User: The target is large ribosomal subunit protein mL53 from Euechinoidea, and the binder is an antibody Fv.

Target: MAAPIGELITLRFVKQITVEFCPWERNVRSIRQFLSYIGNSKVRNTNQKCTLKTSIKHDGTNPTVHINYVDGQNLLFKTSHLSLSELVQKFAESNETRLNKEASES

Starting design: VH: EVQLVQSGAEVKKPGSSVKVSCKASGGTFSILIISWVRQAPGQGLEWMGGILPGFDYTNYAQKFQGRVTITADESTSTAYMELSSLRSEDTAVYYCARDSDKDLDSVSLMGSWGQGTLVTVSS VL: NFMLTQPHSVSESPGKTVTISCTRSSGSITSRDVYWYQQRPGSAPTTVIYRNDKRPSGVPDRFSGSIDSSSNSASLTISGLKTEDEADYYCQSFDKSTPSLVFGGGTKLTVL

Structure prediction before any mutation:
Amino acid sequence: MAAPIGELITLRFVKQITVEFCPWERNVRSIRQFLSYIGNSKVRNTNQKCTLKTSIKHDGTNPTVHINYVDGQNLLFKTSHLSLSELVQKFAESNETRLNKEASES
Amino acid sequence: EVQLVQSGAEVKKPGSSVKVSCKASGGTFSILIISWVRQAPGQGLEWMGGILPGFDYTNYAQKFQGRVTITADESTSTAYMELSSLRSEDTAVYYCARDSDKDLDSVSLMGSWGQGTLVTVSS
Amino acid sequence: NFMLTQPHSVSESPGKTVTISCTRSSGSITSRDVYWYQQRPGSAPTTVIYRNDKRPSGVPDRFSGSIDSSSNSASLTISGLKTEDEADYYCQSFDKSTPSLVFGGGTKLTVL
């Protein structure tokens, strides 16, 4: 069961998302689902300038999601043992500081 | 349920090329790997290559490098396999196969298979 | 790169158990997962075992897979054989050095 689309995530602060995985290995379910999730128009419309890069490997590389923020900070998720909803929740939590800062400066 | 429907049988002359289509229904086309596997009469299965349509990723078996081209059209949810410089040894049934997005316990590469397309190369 | 070797044919009576072996020629059988496919005459293959020992939805529990690292092989075991199990069976693994999928040569199962 996929996480609800669009309710927990914004790409407003994100410059680039890079996903890396080997499709021939196990534990890539959530990263493949994550690609479908962030490709949804609700999520994409939160920042149409955010780019998605993929790095498909053949060599058993463990799946990772790299978030590059517009402020230059980076966040890396190692997704082997995360469900889609856990991954989305952790991404949403990592945005909280930026959301709170934006709200206090208005 | 995901289904893969392939184009019909073809008869080709040596030296020509063939392009077989594989239309996927159901599931999310862009994030599923489509593989091509052939089987000569009375012989075993032979992997030719695969594609991940949404991400410009193709991977070819070394034996077919330079002769095979695998492409996809996301707007029609269709993958294609083109084999050039055909020889009589290329007479085979050509299958497309894909992994599954409905059984997320599965990372299997061959969750469903097309019905097969017989390509006959006659001299 | 490596090869996967299967017996050319096996046979057994209805109700009995058969085991089909799949031996890897170089490198460890445990380095990559093994998949098993069933192909009835005139039909496309179907998956009966994935990731060494797991069954897809709809595959009876009389089908099982195993790995034996000491003989560097995988096995497909079919218990309670039925005439409908008569088919060709292929093992498959991944060779990351080439990179490519590698199929075994196939085993014809006859149910007598």
């Amino acid at each position: 069961m996929a996480a609800p689309i669009g309710e927990l995530i914004t790409l407003r602060f994100v410059k680039q998302i890079t996903v890396e995985f080997c499709p021939w290995e196990r534990n890539v379910r959530s990263i493949r689902q994550f690609l479908s999730y962030i490709g949804n128009s609700k999520v994409r419309n939160t920042n149409q300038k955010c780019t998605l890069k993929t790095s498909i490997k053949h060599d058993g590389t463990n799946p990772t999601v790299h978030i590059n923020y517009v402020d230059g900070q980076n966040l890396l998720f190692k997704t082997s043992h995360l469900s889609l909803s856990e991954l989305v929740q952790k991404f949403a939590e990592s945005n909280e500081t930026r959301l709170n800062k934006e709200a206090s400066e208005s | 349920e995901v289904q893969l429907v392939q184009s019909g049988a073809e008869v080709k002359k040596p030296g020509s090329s063939v392009k077989v289509s594989c239309k996927a229904s159901g599931g999310t086309f862009s994030i599923l790997i489509i593989s091509w596997v052939r089987q000569a009469p009375g012989q075993g299965l032979e992997w030719m290559g695969g594609i991940l349509p949404g991400f410009d990723y193709t991977n070819y078996a070394q034996k077919f490098q330079g002769r095979v081209t695998i492409t996809a059209d996301e707007s029609t949810s269709t993958a294609y396999m083109e084999l050039s410089s055909l020889r009589s040894e290329d007479t085979a049934v050509y299958y497309c196969a894909r992994d599954s997005d409905k059984d997320l316990d599965s990372v299997s590469l061959m969750g469903s298979w097309g019905q097969g397309t017989l390509v006959t190369v006659s001299s | 790169n490596f090869m996967l070797t299967q017996p050319h044919s096996v046979s057994e009576s209805p109700g009995k158990t058969v085991t089909i072996s799949c031996t890897r020629s170089s490198g460890s059988i445990t380095s990559r997962d093994v998949y098993w496919y069933q192909q009835r005459p005139g039909s496309a293959p179907t998956t009966v075992i994935y990731r060494n020992d797991k069954r897809p939805s709809g595959v009876p529990d009389r089908f099982s897979g195993s790995i034996d690292s000491s003989s560097n092989s995988a096995s497909l075991t079919i218990s309670g054989l039925k005439t409908e199990d008569e088919a060709d069976y292929y093992c498959q693994s991944f060779d990351k050095s080439t990179p490519s999928l590698v199929f075994g040569g196939g085993t014809k199962l006859t149910v007598l």

How does the design sit?

Model: Numbering runs sequentially along each chain. Target Trp24 lies against heavy-chain Ile33 and Trp47 and light-chain Phe94 and Leu101. CDR-H2 covers target Phe21, Leu35, Ile56 and His58. Heavy-chain Asp99 pairs with target Arg32, and light-chain Arg32 and Asp33 with target Glu25 and Arg26. Every structure and effect on binding here comes from computation rather than experiment.

User: What does asparagine in place of light-chain Pro99 do?

Model: This CDR-L3 proline rests against target His58. Predicted affinity is essentially unchanged, so the starting design remains the working design. Asparagine keeps the contact and adds a hydrogen bond to His58, which may only repay the cost of shedding water.

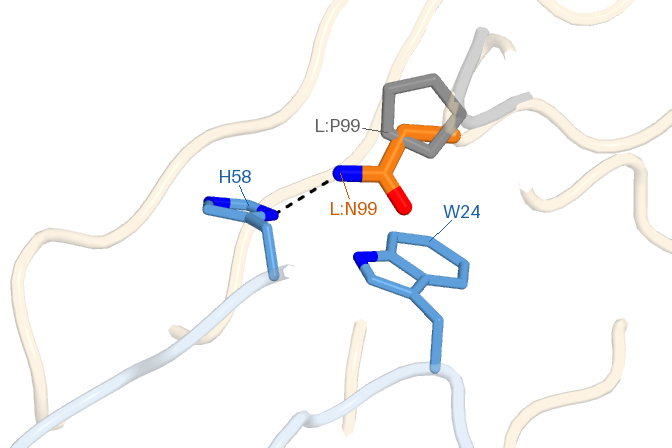
Asparagine (orange) in place of light-chain Pro99 (gray) near target Trp24 and His58 (blue), with the old binder laid onto the new pose. In every panel, a dashed line is a polar contact in that particular model; the text counts only contacts that most of the models share.

User: And methionine in place of heavy-chain Tyr57, with tyrosine in place of light-chain Phe94?

Model: Tyr57 touches target Ile56 and hydrogen-bonds to His58, while Phe94 meets target Trp24. The variant is a poorer predicted binder. It has no reliable pose, so contacts cannot explain the loss, and neither mutation can be singled out.

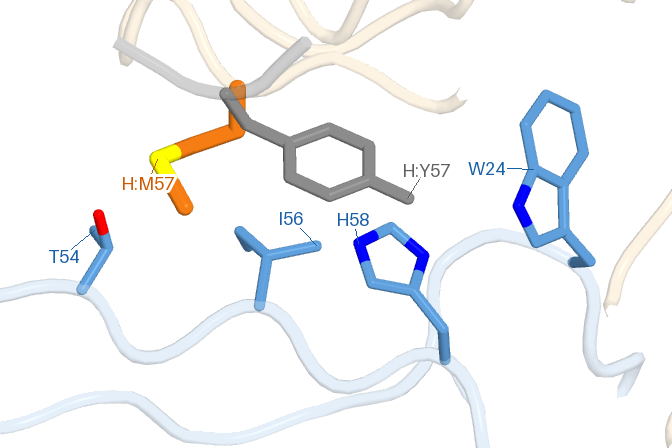
Methionine in place of heavy-chain Tyr57, with target Trp24, Thr54, Ile56 and His58.

User: What about lysine in place of light-chain Pro99?

Model: Here, replacing the proline beside target His58 is computed to be unfavorable. The pose is uncertain. Since asparagine is tolerated, lysine's length or charge is a likelier cause than losing the ring.

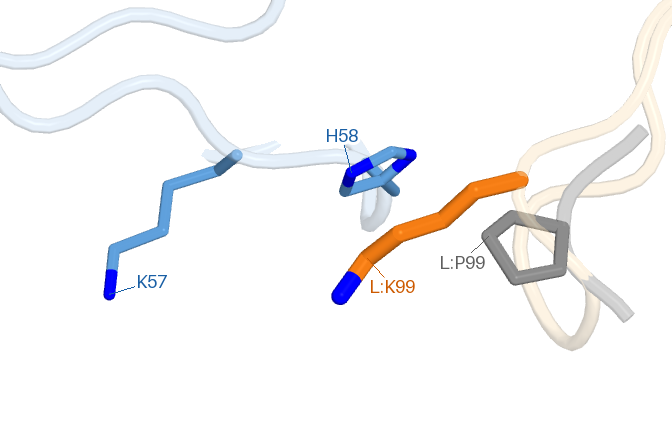
Lysine in place of light-chain Pro99, laid onto the earlier pose near target Lys57 and His58.

User: Threonine in place of heavy-chain Ile33, plus glycine in place of heavy-chain Asp105?

Model: Ile33 lies against target Pro23 and Trp24, and Asp105 grazes target Arg29. Predicted affinity falls. No dependable pose emerges, so reduced hydrophobic cover and a looser CDR-H3 are only guesses.

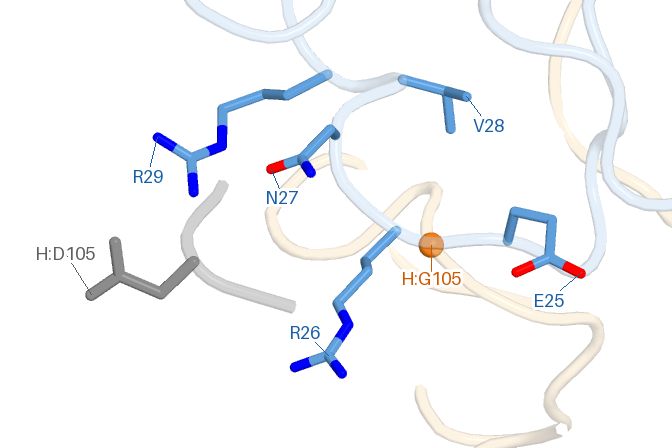
Glycine in place of heavy-chain Asp105, laid onto the earlier pose beside target Glu25 through Arg29.

User: How about isoleucine in place of heavy-chain Thr58 and leucine in place of light-chain Lys96?

Model: Thr58 makes no lasting target contact, and Lys96 only brushes target His58 and Asp59. This variant is predicted to bind more tightly and becomes the working design. Leu96 settles against target Trp24 and His58, while Ile58 stays unengaged. Heavy-chain Ile31, Ile33 and Phe55 gain contacts with target Ser36, Arg32 and Phe21, respectively. Leucine's nonpolar surface plausibly suits the two rings, though its contribution is not isolated.

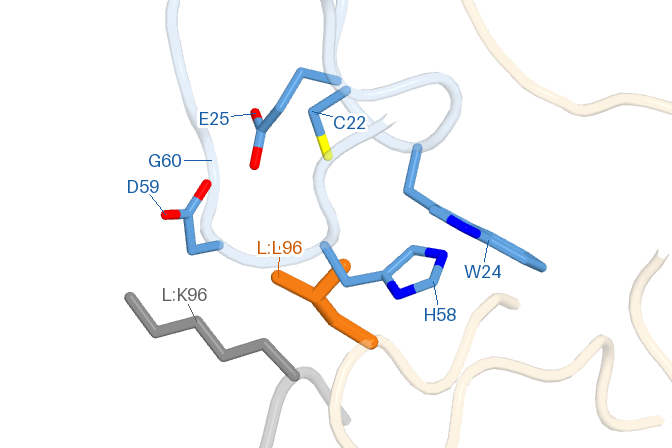
Leucine in place of light-chain Lys96, with target Trp24, His58 and Asp59.

User: What happens with alanine in place of heavy-chain Thr28?

Model: This CDR-H1 threonine just reaches target Ser36. The predicted effect is negative. Alanine has no stable contact, and heavy-chain Phe55 loses target Arg32, so the threonine may help position the neighboring loops.

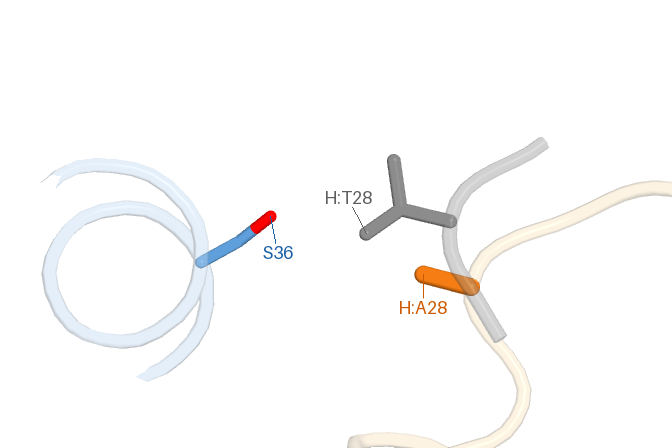
Alanine in place of heavy-chain Thr28, near target Ser36.

User: And glutamate in place of both heavy-chain Asp99 and Ser100?

Model: In CDR-H3, Asp99 forms a salt bridge with target Arg32, while Ser100 has no regular partner on the target. Predicted affinity rises, and both mutations join the working design. Glu99 keeps the bridge, and Glu100 remains unengaged. Heavy-chain Ile33 trades target Arg32 for Trp24, and heavy-chain Leu52 and Leu104 reach target Arg32 and Leu82, while contacts with target Ser36 and Ile56 drop away. The longer acid may let the interface resettle around the bridge, but either mutation could be responsible.

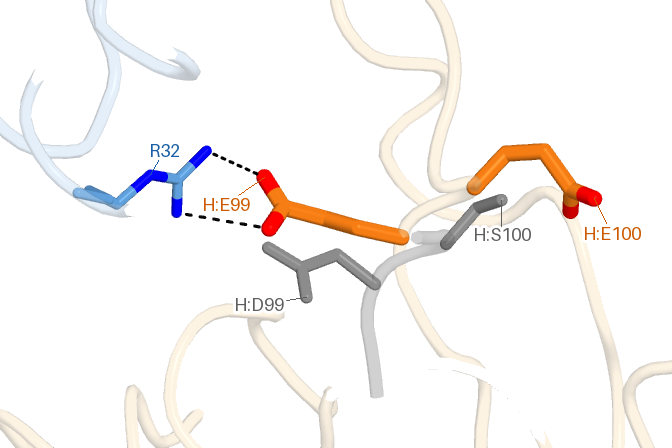
Glutamates in place of heavy-chain Asp99 and Ser100, with target Arg32.

User: Tyrosine in place of heavy-chain Leu52, with isoleucine in place of light-chain Phe94?

Model: Leu52 touches target Phe21 and Arg32, and Phe94 touches target Trp24. The variant is predicted to bind more weakly. Both replacements keep those partners, and light-chain Leu96 gains contact with Trp24, but heavy-chain Phe55 loses Phe21 and heavy-chain Tyr57 loses its packing and hydrogen bond with Trp24. Crowding in CDR-H2 is one possible cause.

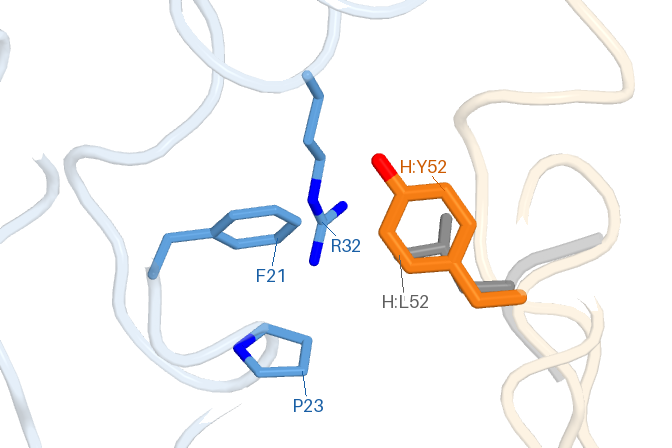
Tyrosine in place of heavy-chain Leu52, with target Phe21, Pro23 and Arg32.

User: What about tryptophan in place of heavy-chain Lys102 and glutamine in place of heavy-chain Asp105?

Model: Lys102 skims target Arg29, and Asp105 skims target Asn27. The predicted effect is neutral, so neither is kept. Trp102 finds no steady partner, and Gln105 lightly touches target Arg26, Asn27 and Arg29. Heavy-chain Leu104 and Val107 gain backbone hydrogen bonds to Arg29 and Arg26, but Leu104 leaves target Leu82. These shifts may cancel.

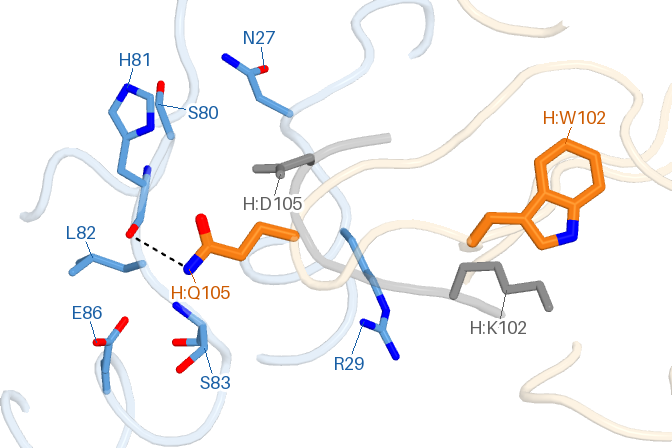
Tryptophan and glutamine in place of heavy-chain Lys102 and Asp105, with target Asn27, Arg29 and Leu82.

User: Glutamate in place of heavy-chain Phe55, plus glutamine in place of heavy-chain Asp101?

Model: Phe55 nestles among target Phe21, Arg32, Leu35 and Thr54, and Asp101 makes a salt bridge with target Arg29. Predicted affinity falls sharply. Glu55 touches target Leu35 and Ile56 and hydrogen-bonds to Thr54, but loses Phe21 and Arg32. Gln101 merely grazes target Arg29 and Gln33, and the Leu82 contact goes. Putting a charge into a largely hydrophobic patch is probably costly, though the lost bridge could contribute.

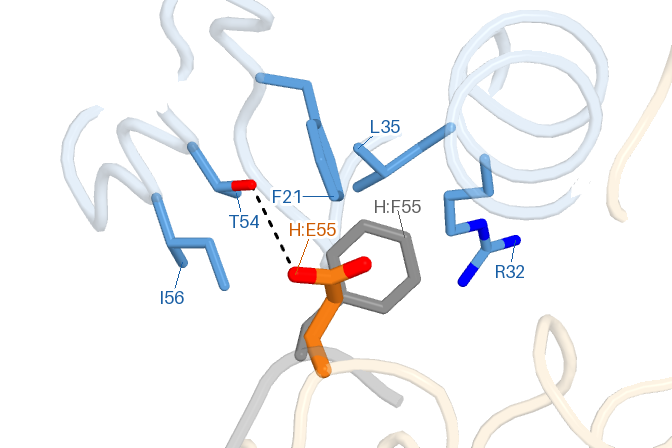
Glutamate in place of heavy-chain Phe55, with target Phe21, Arg32, Leu35, Thr54 and Ile56.

User: And phenylalanine in place of heavy-chain Asp101?

Model: The aspartate supplies that same bridge to target Arg29. Predicted affinity holds roughly level, and the working design stands. The ring lies against target Arg29 and Gln33, heavy-chain Asp103 gains a backbone hydrogen bond to Arg29, and target Leu82 is again released. The bridge seems replaceable, which points toward Phe55 as the previous variant's larger loss without proving it.

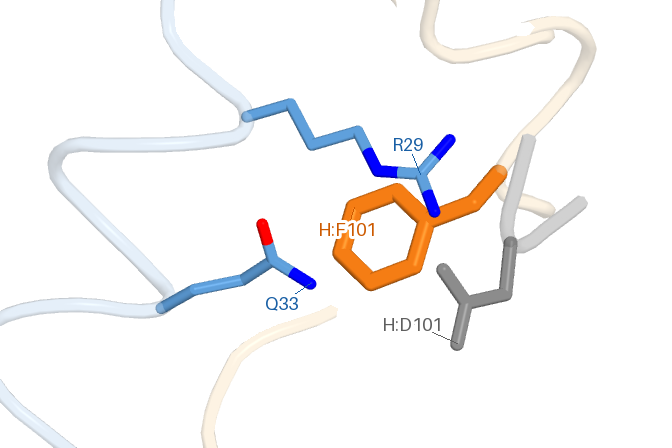
Phenylalanine in place of heavy-chain Asp101, with target Arg29 and Gln33.

User: How about aspartate in place of heavy-chain Glu99 and isoleucine in place of light-chain Pro99?

Model: Glu99 pairs with target Arg32, and Pro99 rests on target His58. This is a much poorer predicted binder, with no trustworthy pose to explain why. The shorter acid may no longer suit the design, or branched isoleucine may distort CDR-L3.

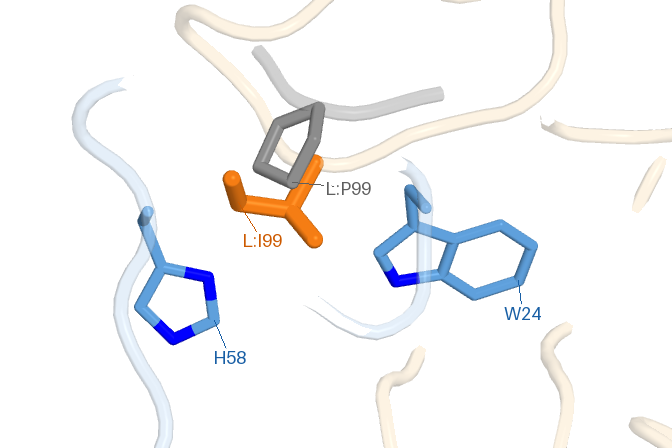
Isoleucine in place of light-chain Pro99, with target Trp24 and His58.

User: What does glutamate in place of heavy-chain Lys102 do?

Model: The lysine has only a glancing contact with target Arg29. The charge reversal is computed to make little difference and is not kept. Glutamate also just brushes Arg29, and heavy-chain Leu104 loses target Leu82. As with tryptophan, the position seems too peripheral to matter much.

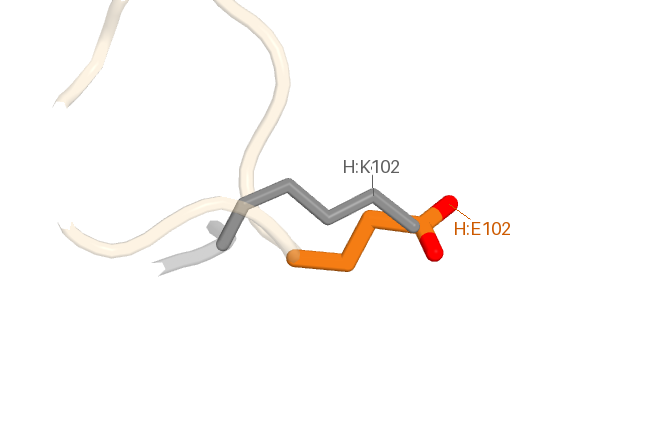
Glutamate in place of heavy-chain Lys102, with no target residue close enough to draw.

User: And glycine in place of heavy-chain Ser108?

Model: This CDR-H3 serine has no persistent target contact. The mutation is computed to be favorable and enters the working design. Glycine only grazes target Trp24, but heavy-chain Asp101 gains a backbone hydrogen bond to target Arg29, and heavy-chain Leu104 and Asp105 close against target Arg29 and Arg26. Leu104 leaves target Leu82, and light-chain Leu101 leaves Trp24. Glycine's small size and backbone freedom probably let the loop fit more snugly.

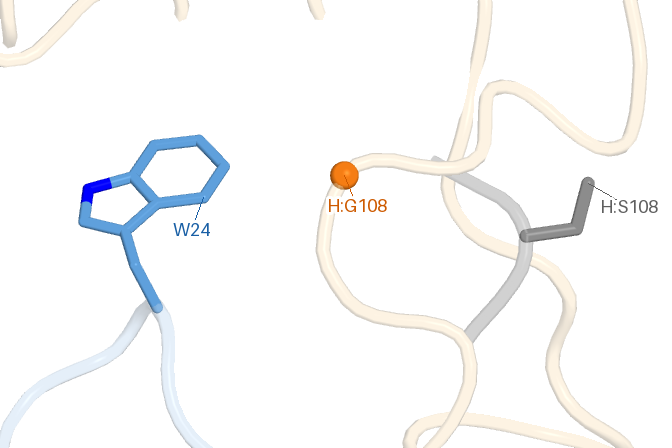
Glycine in place of heavy-chain Ser108 near target Trp24, with the old binder laid onto the new pose.

User: What about tyrosine in place of heavy-chain Leu52 on its own?

Model: Leu52 now touches target Phe21. The predicted effect is strongly negative. Tyrosine reaches target Phe21, Pro23 and Arg32 and hydrogen-bonds to Arg32, but heavy-chain Phe55 loses Phe21 and Arg32, and heavy-chain Asp101 loses its bridge to target Arg29. Both variants carrying this tyrosine separate Phe55 from Phe21, suggesting that the larger ring displaces a more valuable neighbor.

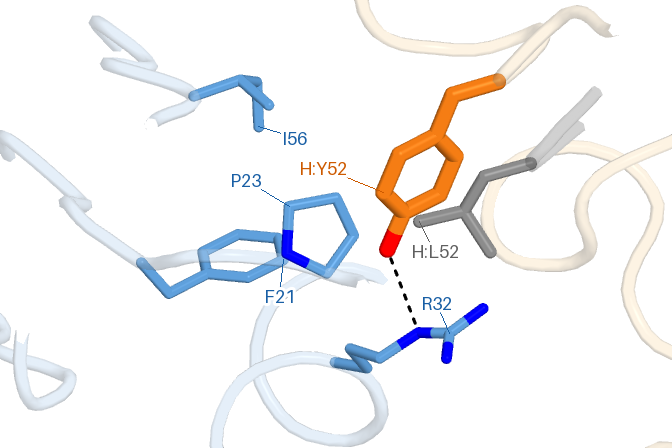
Tyrosine in place of heavy-chain Leu52, with target Phe21, Pro23, Arg32 and Ile56.

User: Methionine in place of light-chain Phe94?

Model: Phe94 sits against target Trp24. Predicted affinity hardly moves, so phenylalanine stays. Methionine keeps the contact and light-chain Leu101 regains Trp24, suggesting that a flexible nonpolar side chain can stand in for the ring.

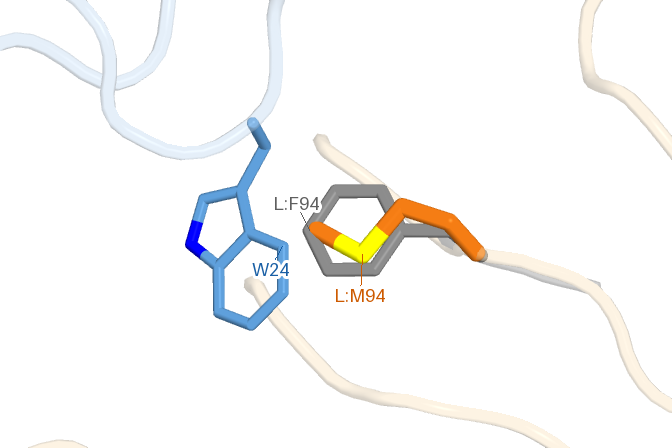
Methionine in place of light-chain Phe94, with target Trp24.

User: Which design is best overall, and what does this target want?

Model: The best carries heavy-chain Ile58, Glu99, Glu100 and Gly108 with light-chain Leu96, and is a far better predicted binder than the start, with a confidently modelled interface.

Its sequence: VH: EVQLVQSGAEVKKPGSSVKVSCKASGGTFSILIISWVRQAPGQGLEWMGGILPGFDYINYAQKFQGRVTITADESTSTAYMELSSLRSEDTAVYYCAREEDKDLDSVGLMGSWGQGTLVTVSS VL: NFMLTQPHSVSESPGKTVTISCTRSSGSITSRDVYWYQQRPGSAPTTVIYRNDKRPSGVPDRFSGSIDSSSNSASLTISGLKTEDEADYYCQSFDLSTPSLVFGGGTKLTVL

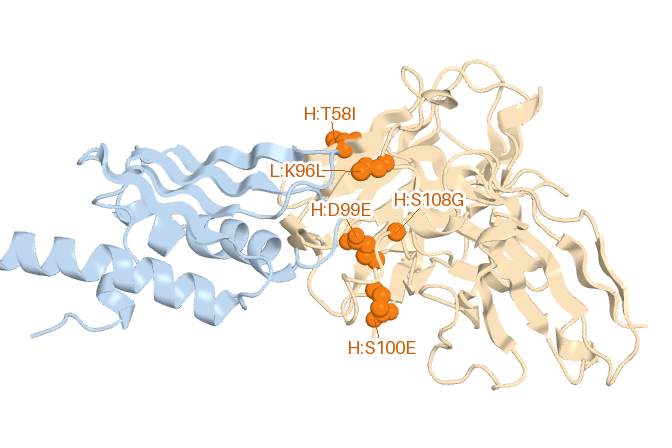
The whole final complex, target pale blue and binder pale orange, with side chains that differ from the start as orange spheres.

The predictions favor nonpolar cover for target Trp24 and His58, supplied by heavy-chain Ile33 and light-chain Phe94, Leu96 and Pro99, with heavy-chain Tyr57 hydrogen-bonding to both. The light chain also tolerates methionine at 94 and asparagine at 99. Over target Phe21 and Leu35, they favor aromatic heavy-chain Phe55 beside a modestly sized Leu52.

Around this core, acidic side chains meet the target's arginines: heavy-chain Glu99 with Arg32, heavy-chain Asp101 with Arg29, and light-chain Asp33 with Arg26. Aromatic packing can substitute at heavy-chain 101, and light-chain Arg32 complements target Glu25. Residues with little direct contact matter too, with heavy-chain Thr28 and Gly108 preferred, probably for loop placement.

The predictions disfavor tyrosine at heavy-chain 52, lysine at light-chain 99 and, less certainly, an acid at heavy-chain 55. They give little reason to add a hydrogen bond at the expense of neighboring hydrophobic packing.